Predicted binding of a two-helix minibinder to a plant RING-type E3 ubiquitin transferase, round by round

The target is a RING-type E3 ubiquitin transferase from rosids, and the sequence used may be only one domain of it.

Target sequence: MERQKVMERGEKADVSSSSNGGGEVDVVAEMMDVIEAVGLYVGYRRTQRKECLNLVRRLKLLLPLLEEIKEIGNYKSVSSEALKTSLVNLDKALLGAKKLLKKCSCGSKIYLAMESEAVMSSFHAVYDKLNQALDDLPYDELGISVEVKEQVSLLLL

Starting binder sequence: SLLEALENKLEILEDQEYALNELLYGEDDDPFEFEEDMSEEEKEEYKKELKEKIKIALIKNLIKQEIVKKLIKKAKEAIAQ

This is the structural model for those sequences.
Amino acid sequence: MERQKVMERGEKADVSSSSNGGGEVDVVAEMMDVIEAVGLYVGYRRTQRKECLNLVRRLKLLLPLLEEIKEIGNYKSVSSEALKTSLVNLDKALLGAKKLLKKCSCGSKIYLAMESEAVMSSFHAVYDKLNQALDDLPYDELGISVEVKEQVSLLLL
Amino acid sequence: SLLEALENKLEILEDQEYALNELLYGEDDDPFEFEEDMSEEEKEEYKKELKEKIKIALIKNLIKQEIVKKLIKKAKEAIAQ
Repeated sequence: MERQKVMERGEKADVSSSSNGGGEVDVVAEMMDVIEAVGLYVGYRRTQRKECLNLVRRLKLLLPLLEEIKEIGNYKSVSSEALKTSLVNLDKALLGAKKLLKKCSCGSKIYLAMESEAVMSSFHAVYDKLNQALDDLPYDELGISVEVKEQVSLLLL
Repeated sequence: SLLEALENKLEILEDQEYALNELLYGEDDDPFEFEEDMSEEEKEEYKKELKEKIKIALIKNLIKQEIVKKLIKKAKEAIAQ
């Protein structure tokens, strides 16, 4: 009920200096938000529906990896330039996937029907970028669990 | 397998053919997306231009389907040997 009672002090208390200072944690949180957002897209055009659903499924399987990377960033382990570069590349690949999925959900019906082969090439390009970014992550340096590494390896198939 | 890849390609082409025909001959409702400022004359010219491109794409699609069907036939004959 009352605004007085739940002034959202919890939300305002979050500015009480318990903040996450690292930009890398913010990037990982953004990546998880992107995956959640694409999971809400509906109405994929017929010519791309199967590939869109497959891509969304594969992206969601990245969430355990991102959660582990986020937790490791909370240890305040010193991030290397290799990790920063890998996360930027992964972020770019995820944004590319989001752009493609949004095009297939909300884009021109005419273009998607007429250029379906070009759109399929865009899916291949997105998979290539995702796979390269995932291959470039420093899993051992991060201490990513064997379970998550195996899960990611299955995604690359 | 090569046969599986060819059959998937044919399915994509058949879905495309269906979508292109729906754009040309489908519902009474116009499936074309227009900019907000377009006059009725601009809409009609845009639609005419797009339909011509869609017809060309449909011809190309049908040619690709025939090629893929021939490749599927050859792949099945190779397996049967």

Every structure and every binding outcome below was computed from models, not measured, so read each one as a prediction.

The first round made Ala19→Pro + Ile54→Asn, and predicted affinity fell by a large margin. In the starting design, Ala19 on the binder's first helix lay lightly against the target's Thr47 and Ala113, while Ile54 on the second helix rested on Met114. The variant had no reliable modelled pose, so there are no new contacts to compare. A likely reason is that proline disrupts a helix and asparagine is a poor match for greasy Met114. The starting design remained the reference.

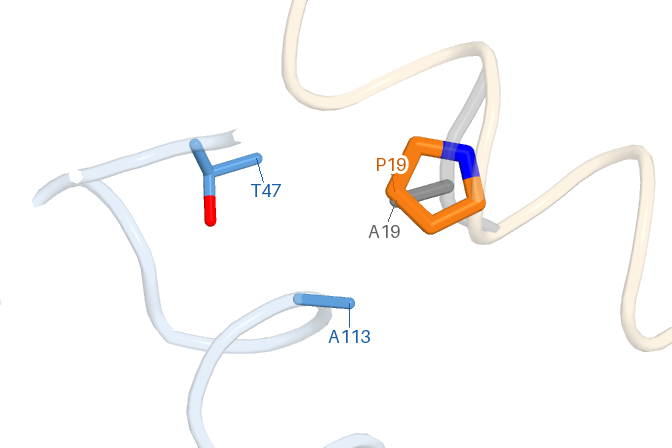
Close-up of Ala19→Pro, laid onto the earlier design's pose, near target residues Thr47 and Ala113; the old side chain is gray, the new one orange and the target's residues blue. Only one of the repeated predictions is pictured each time, with dashes for its possible hydrogen bonds; only those that persist from model to model count as bonds in the text.

Next came Phe32→Tyr + Leu50→Met, a pair predicted to improve binding. Residue 32 is in the loop between the helices and residue 50 is on the second helix. Both old side chains lay against the target's Ile110, and so did both new ones. Gln16 lost its packing against Ser116, so the listed contacts don't explain the gain. This pair became the reference.

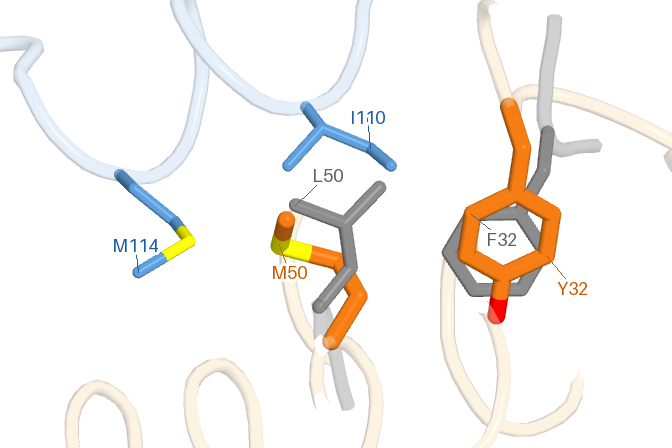
Close-up of Leu50→Met and Phe32→Tyr with target residues Ile110 and Met114.

The following round tried Gln16→Arg + Ala57→Gln, which is expected to be a much weaker binder. Gln16, on the first helix, had used its side chain to hydrogen-bond to the backbone of the target's Ala113 and Met114. Ala57, on the second helix, sat against Met114. No trustworthy pose came back for the variant. Both replacements are bulkier, and one adds a charge, which may not suit these close contacts. The reference stayed put.

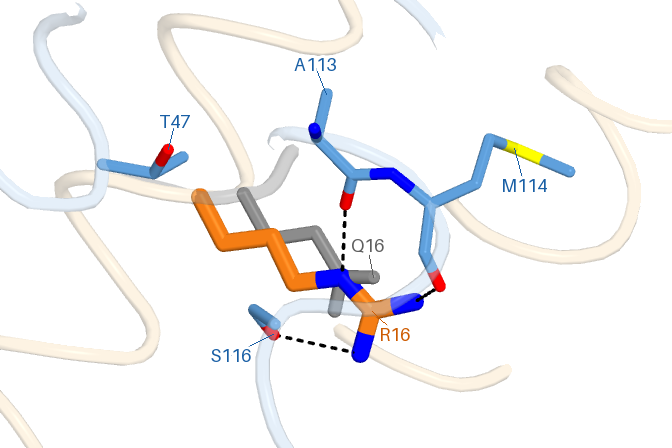
Close-up of Gln16→Arg with target residues Thr47, Ala113, Met114 and Ser116.

Gln16→Thr + Leu20→Tyr was also predicted to impair binding severely. Leu20, one turn along the first helix from Gln16, had nestled against Ala113 and Met114. Again the model gave no dependable placement. Threonine is shorter than glutamine and tyrosine larger than leucine, so the fit probably suffered, though the round can't say which change mattered more. The reference was kept.

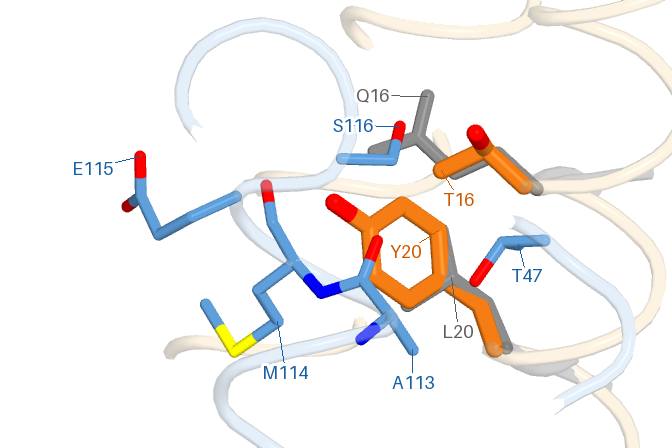
Close-up of Gln16→Thr and Leu20→Tyr, laid onto the earlier design's pose, with target residues including Thr47, Ala113, Met114 and Ser116.

With Asn8→Glu + Lys9→Arg, both at the start of the first helix, predicted affinity rose. Asn8 had no steady contact, whereas Glu8 made slight contact with the target's Met120 and His124. Residue 9 kept its salt bridge to Glu117, since lysine and arginine are both positively charged. Nearby, Ile12 and Gln16 now packed against Ser116, and Leu13 against Glu117. These added contacts may account for the gain, but the two replacements were not separated. Both were carried forward.

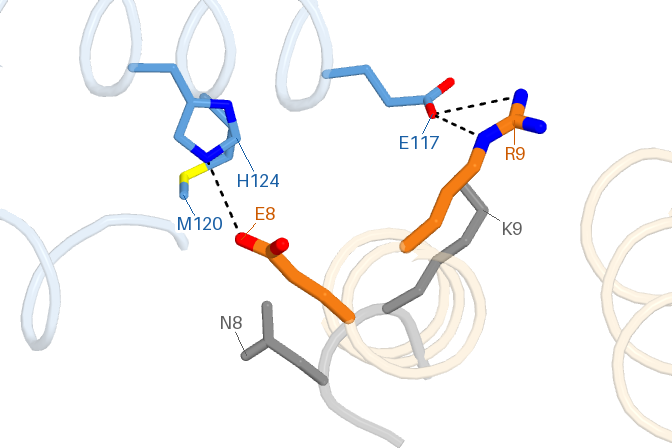
Close-up of Lys9→Arg and Asn8→Glu with target residues Glu117, Met120 and His124.

Gln16→Leu + Glu33→Asn was expected to be a far weaker binder. Gln16 was still hydrogen-bonded to the backbone of Ala113 and Met114 and now also touched Ser116; Glu33, in the loop, only grazed Ser108. The variant had no confident placement. Leucine cannot form the hydrogen bonds that glutamine's side chain made, which is a plausible cause, although Glu33 changed as well. The reference did not move.

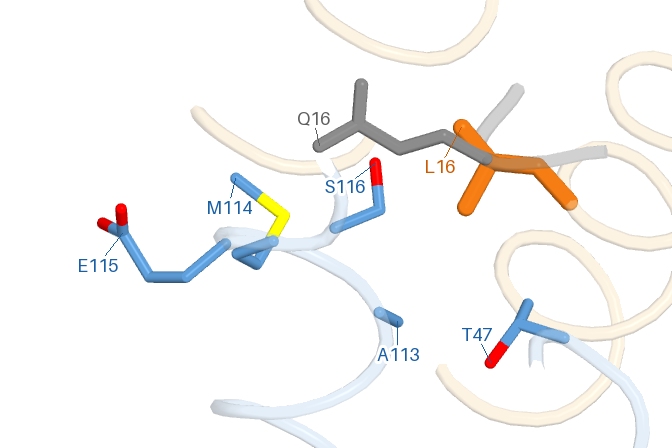
Close-up of Gln16→Leu with target residues including Thr47, Ala113, Met114 and Ser116.

In the next round, Leu13→Ile + Tyr32→Phe, predicted affinity fell, though not drastically. Ile13 made only slight contact with Glu117, where Leu13 had packed firmly. Phe32 still lay on Ile110 but lacked tyrosine's hydroxyl. The weaker contact at position 13 is the visible difference and may be part of the reason. Neither replacement was kept.

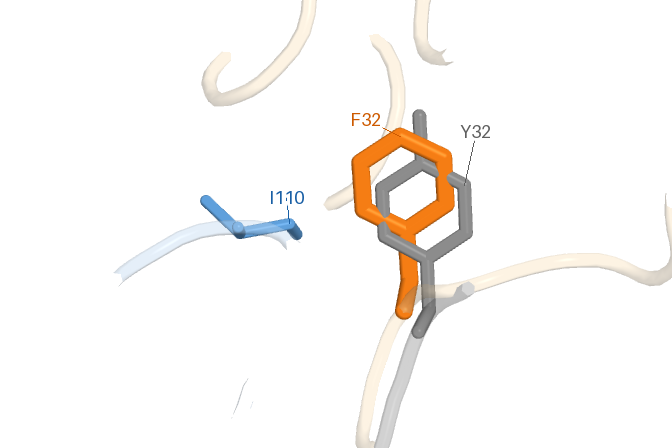
Close-up of Tyr32→Phe with target residue Ile110.

Leu13→Ala + Ala19→Ile + Tyr32→Leu was predicted to impair binding badly. Leu13 had packed on Glu117, Ala19 had lightly met Thr47 and Ala113, and Tyr32 had covered Ile110. No credible pose emerged. The set trimmed one contact, put a bulkier side chain at a close one and removed an aromatic ring, so any of the three could be responsible. The reference was unchanged.

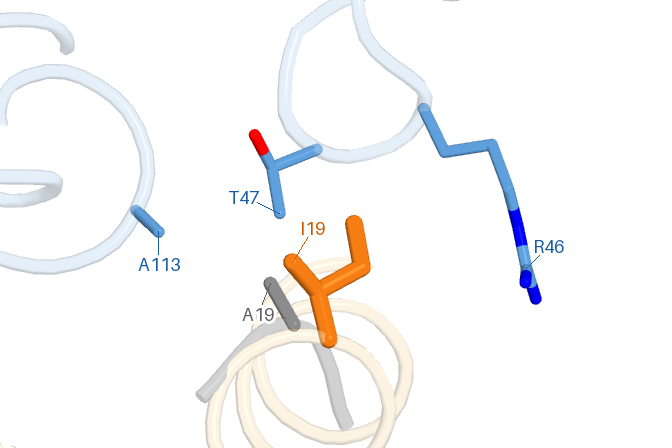
Close-up of Ala19→Ile with target residues Arg46, Thr47 and Ala113.

Gln16→Tyr + Tyr32→Ile likewise brought a large drop in predicted affinity. It replaced the glutamine that bonded to the backbone of Ala113 and Met114, along with the aromatic ring over Ile110. The model could not settle on a pose. Tyrosine's bulky ring is probably a poor substitute for glutamine's slim, polar side chain, but position 32 changed too. The reference held.

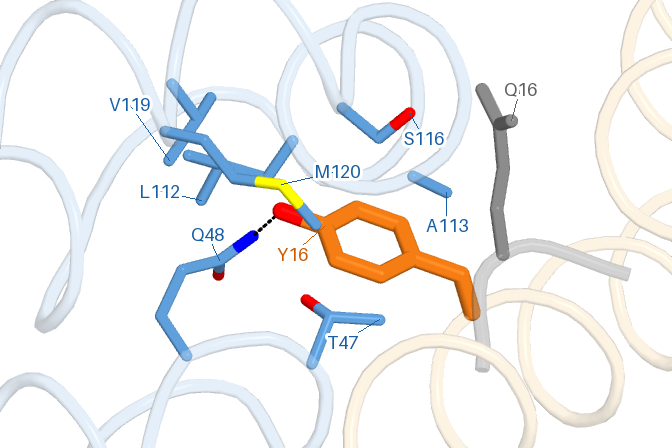
Close-up of Gln16→Tyr with target residues including Thr47, Ala113, Ser116 and Met120.

Arg9→His + Tyr18→Leu left predicted binding about level. His9 exchanged the salt bridge to Glu117 for a hydrogen bond and packing against the same residue. On the same helix, Leu18 only brushed Arg46, where Tyr18 had packed, and Ala57 lost its contact with Met114. The gains and losses may roughly cancel. With no clear advantage, the pair was not adopted.

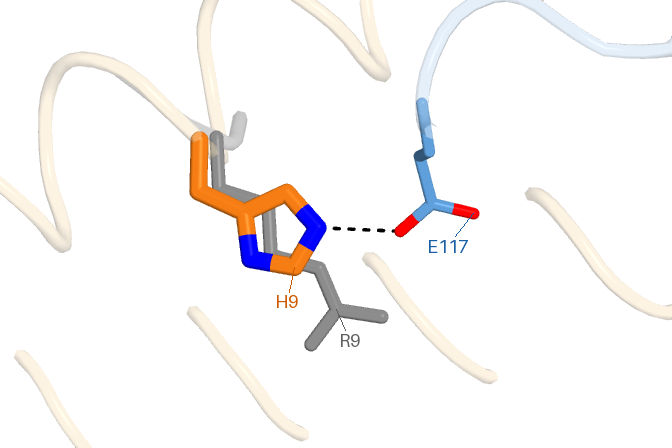
Close-up of Arg9→His with target residue Glu117.

Arg9→Lys + Glu33→Gly is expected to be a much weaker binder. Lys9 kept the salt bridge to Glu117, but Gly33 lost the slight touch on Ser108, and Leu13 no longer packed on Glu117. Those losses look small beside the size of the drop. Glycine could have made the loop too flexible, but that is only a guess. The reference stood.

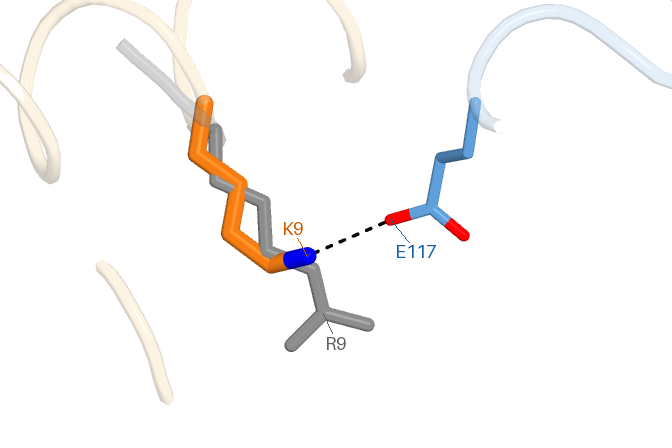
Close-up of Arg9→Lys with target residue Glu117.

Tyr18→Ala + Leu23→Ile + Lys53→Leu was predicted to improve binding. Ala18 gave up most of the contact with Arg46, and Ile23 stayed on Ile110 as leucine had. On the second helix, Leu53 packed against Met114, which Lys53 had hardly reached. Elsewhere, Ala19 now packed on Arg46, Glu22 formed a salt bridge to Arg46, and Asp30 formed one to Lys109. The added greasy and charged contacts fit the gain, but it belongs to the trio. All three were kept.

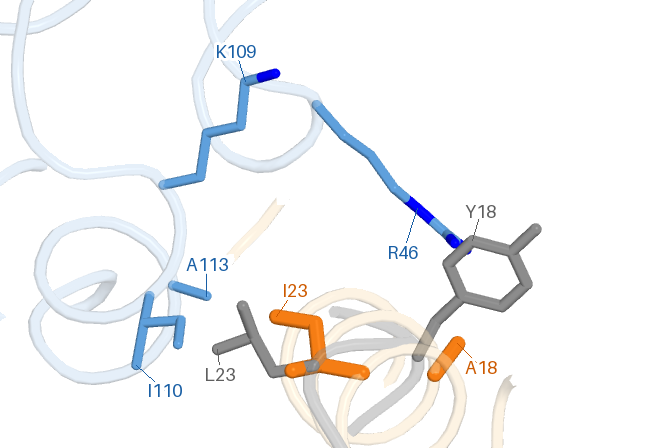
Close-up of Leu23→Ile and Tyr18→Ala with target residues Arg46, Lys109, Ile110 and Ala113.

Leu20→Thr + Pro31→Val + Ala57→Lys sharply lowered predicted affinity. Leu20 had rested on Ala113, Ala57 on Met114, and loop residue Pro31 lightly on Lys109 and Ile110. The variant had no reliable pose. A polar threonine and a long, charged lysine probably suit those greasy contacts poorly. The reference remained.

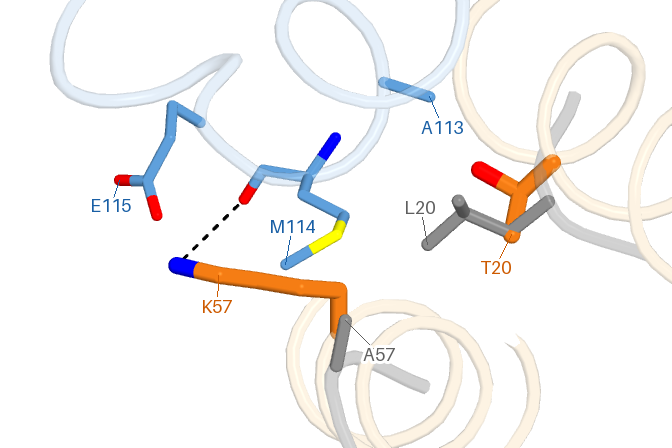
Close-up of Ala57→Lys and Leu20→Thr with target residues Ala113, Met114 and Glu115.

Ala18→Glu + Ile23→Leu was predicted to impair binding, even though Glu18 gained packing and a salt bridge with Arg46. Leu23 still met Ile110, and Pro31 now packed on Lys109. Against that, Ala19 lost Arg46, Asp30 lost its salt bridge to Lys109, and Glu33 lost a hydrogen bond to that residue's backbone. The new charge pair apparently did not make up for these losses. Neither replacement was kept.

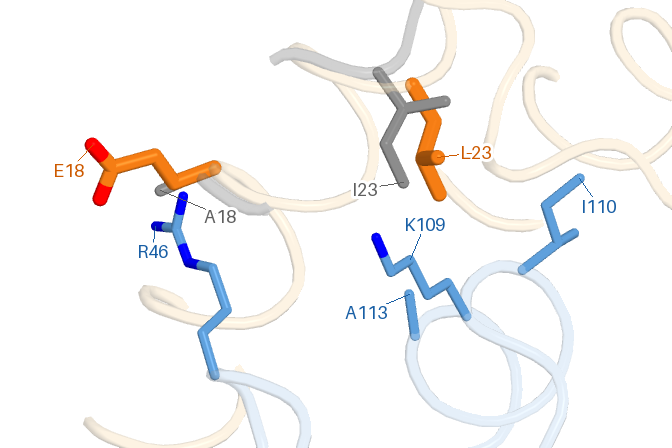
Close-up of Ile23→Leu and Ala18→Glu with target residues Arg46, Lys109, Ile110 and Ala113.

Leu13→Asn + Lys64→Arg is expected to be a far weaker binder. Arg64, on the second helix, kept the salt bridge to Glu117 and added packing, while Asn13 only skimmed that residue. Asp15 gained contact with Thr47 but lost its salt bridge to Arg46; Ala19 also lost Arg46, and Asp30 lost Lys109. Swapping greasy leucine for polar asparagine may have contributed. The reference was retained.

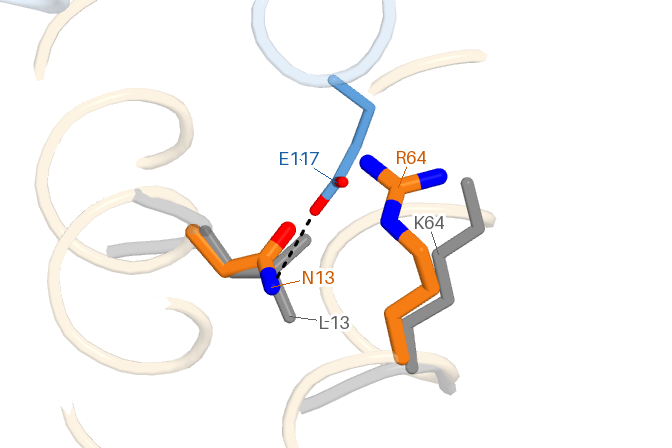
Close-up of Lys64→Arg and Leu13→Asn, with the old binder laid onto the new pose, near target residue Glu117.

With Ile12→Val + Asn61→Ser, predicted affinity rose. On the first helix, Val12 kept the contacts with Ser116 and Met120 and added Glu117. Residue 61, on the second helix, had no steady target contact before or after. Glu33's hydrogen bond to the backbone of Lys109 disappeared. Valine's slimmer side chain may fit this spot better, though Ser61 could have helped indirectly. Both became part of the reference.

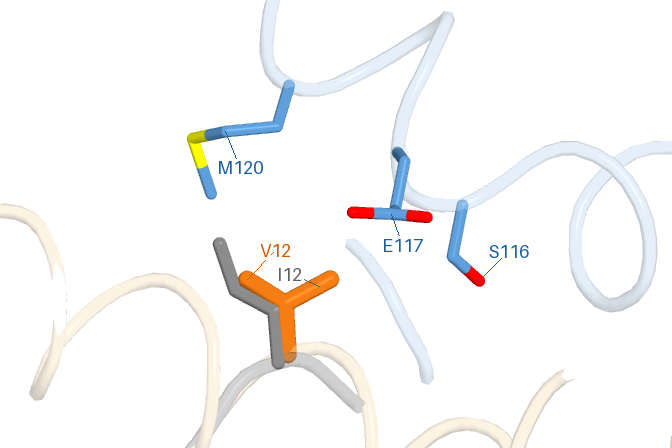
Close-up of Ile12→Val with target residues Ser116, Glu117 and Met120.

Glu52→Lys + Glu66→Lys made essentially no difference to predicted binding. Both positions are on the second helix, and neither touched the target before or after the charge reversal, which fits the flat result. Met50 did lose its contact with Tyr111. The pair was not adopted.

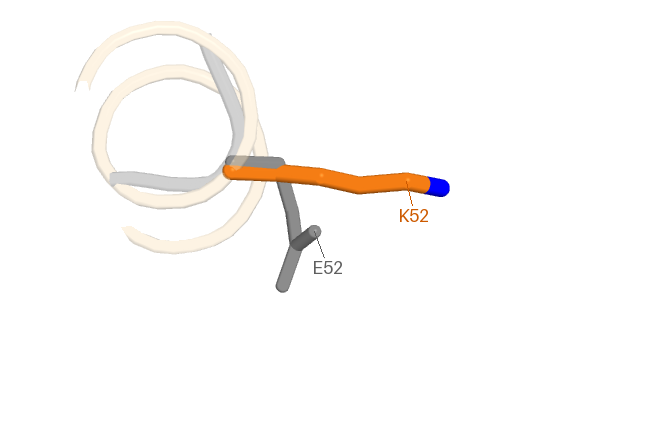
Close-up of Glu52→Lys, where no target residue is close enough to be drawn.

The overall best is therefore the design with Val12 and Ser61, predicted to bind far more strongly than the start.

Final binder sequence: SLLEALEERLEVLEDQEAALNEILYGEDDDPYEFEEDMSEEEKEEYKKEMKELIKIALIKSLIKQEIVKKLIKKAKEAIAQ

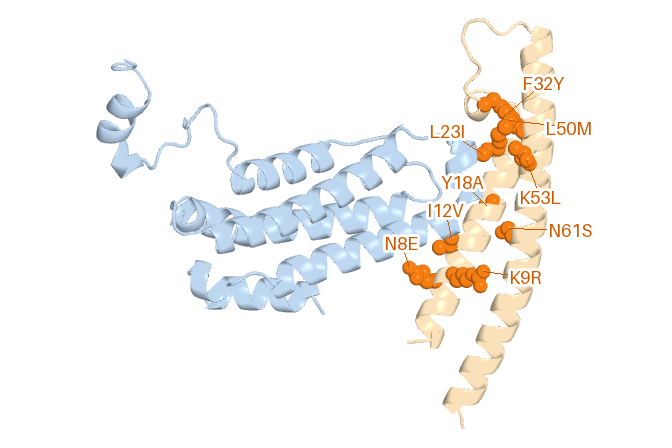
The whole final complex, with the target in pale blue, the binder in pale orange and the side chains that differ from the start shown as orange spheres.

What does this target want from a binder? The predictions favor a first helix that carries glutamine at position 16, reaching the backbone of Ala113 and Met114. Arginine, threonine, leucine and tyrosine there all came with large predicted losses, though always alongside another change. Around it, they favor small alanine at 19 and leucine at 20 and 13, with a positive charge at 9 and 64 facing Glu117. Histidine at 9 was also tolerated. Acidic residues at 15 and 22 pair with Arg46, but adding another at 18 did not help.

Ile110 and Met114 want greasy partners: isoleucine at 23 and 54, methionine at 50, leucine at 53 and small alanine at 57. An aromatic residue at 32 looks safer than leucine or isoleucine, with tyrosine tentatively ahead of phenylalanine. Avoid proline within the helix, polar or charged side chains against Met114, and bulk where alanine sits close. Most of these lessons come from combined replacements, so test them singly before leaning on them.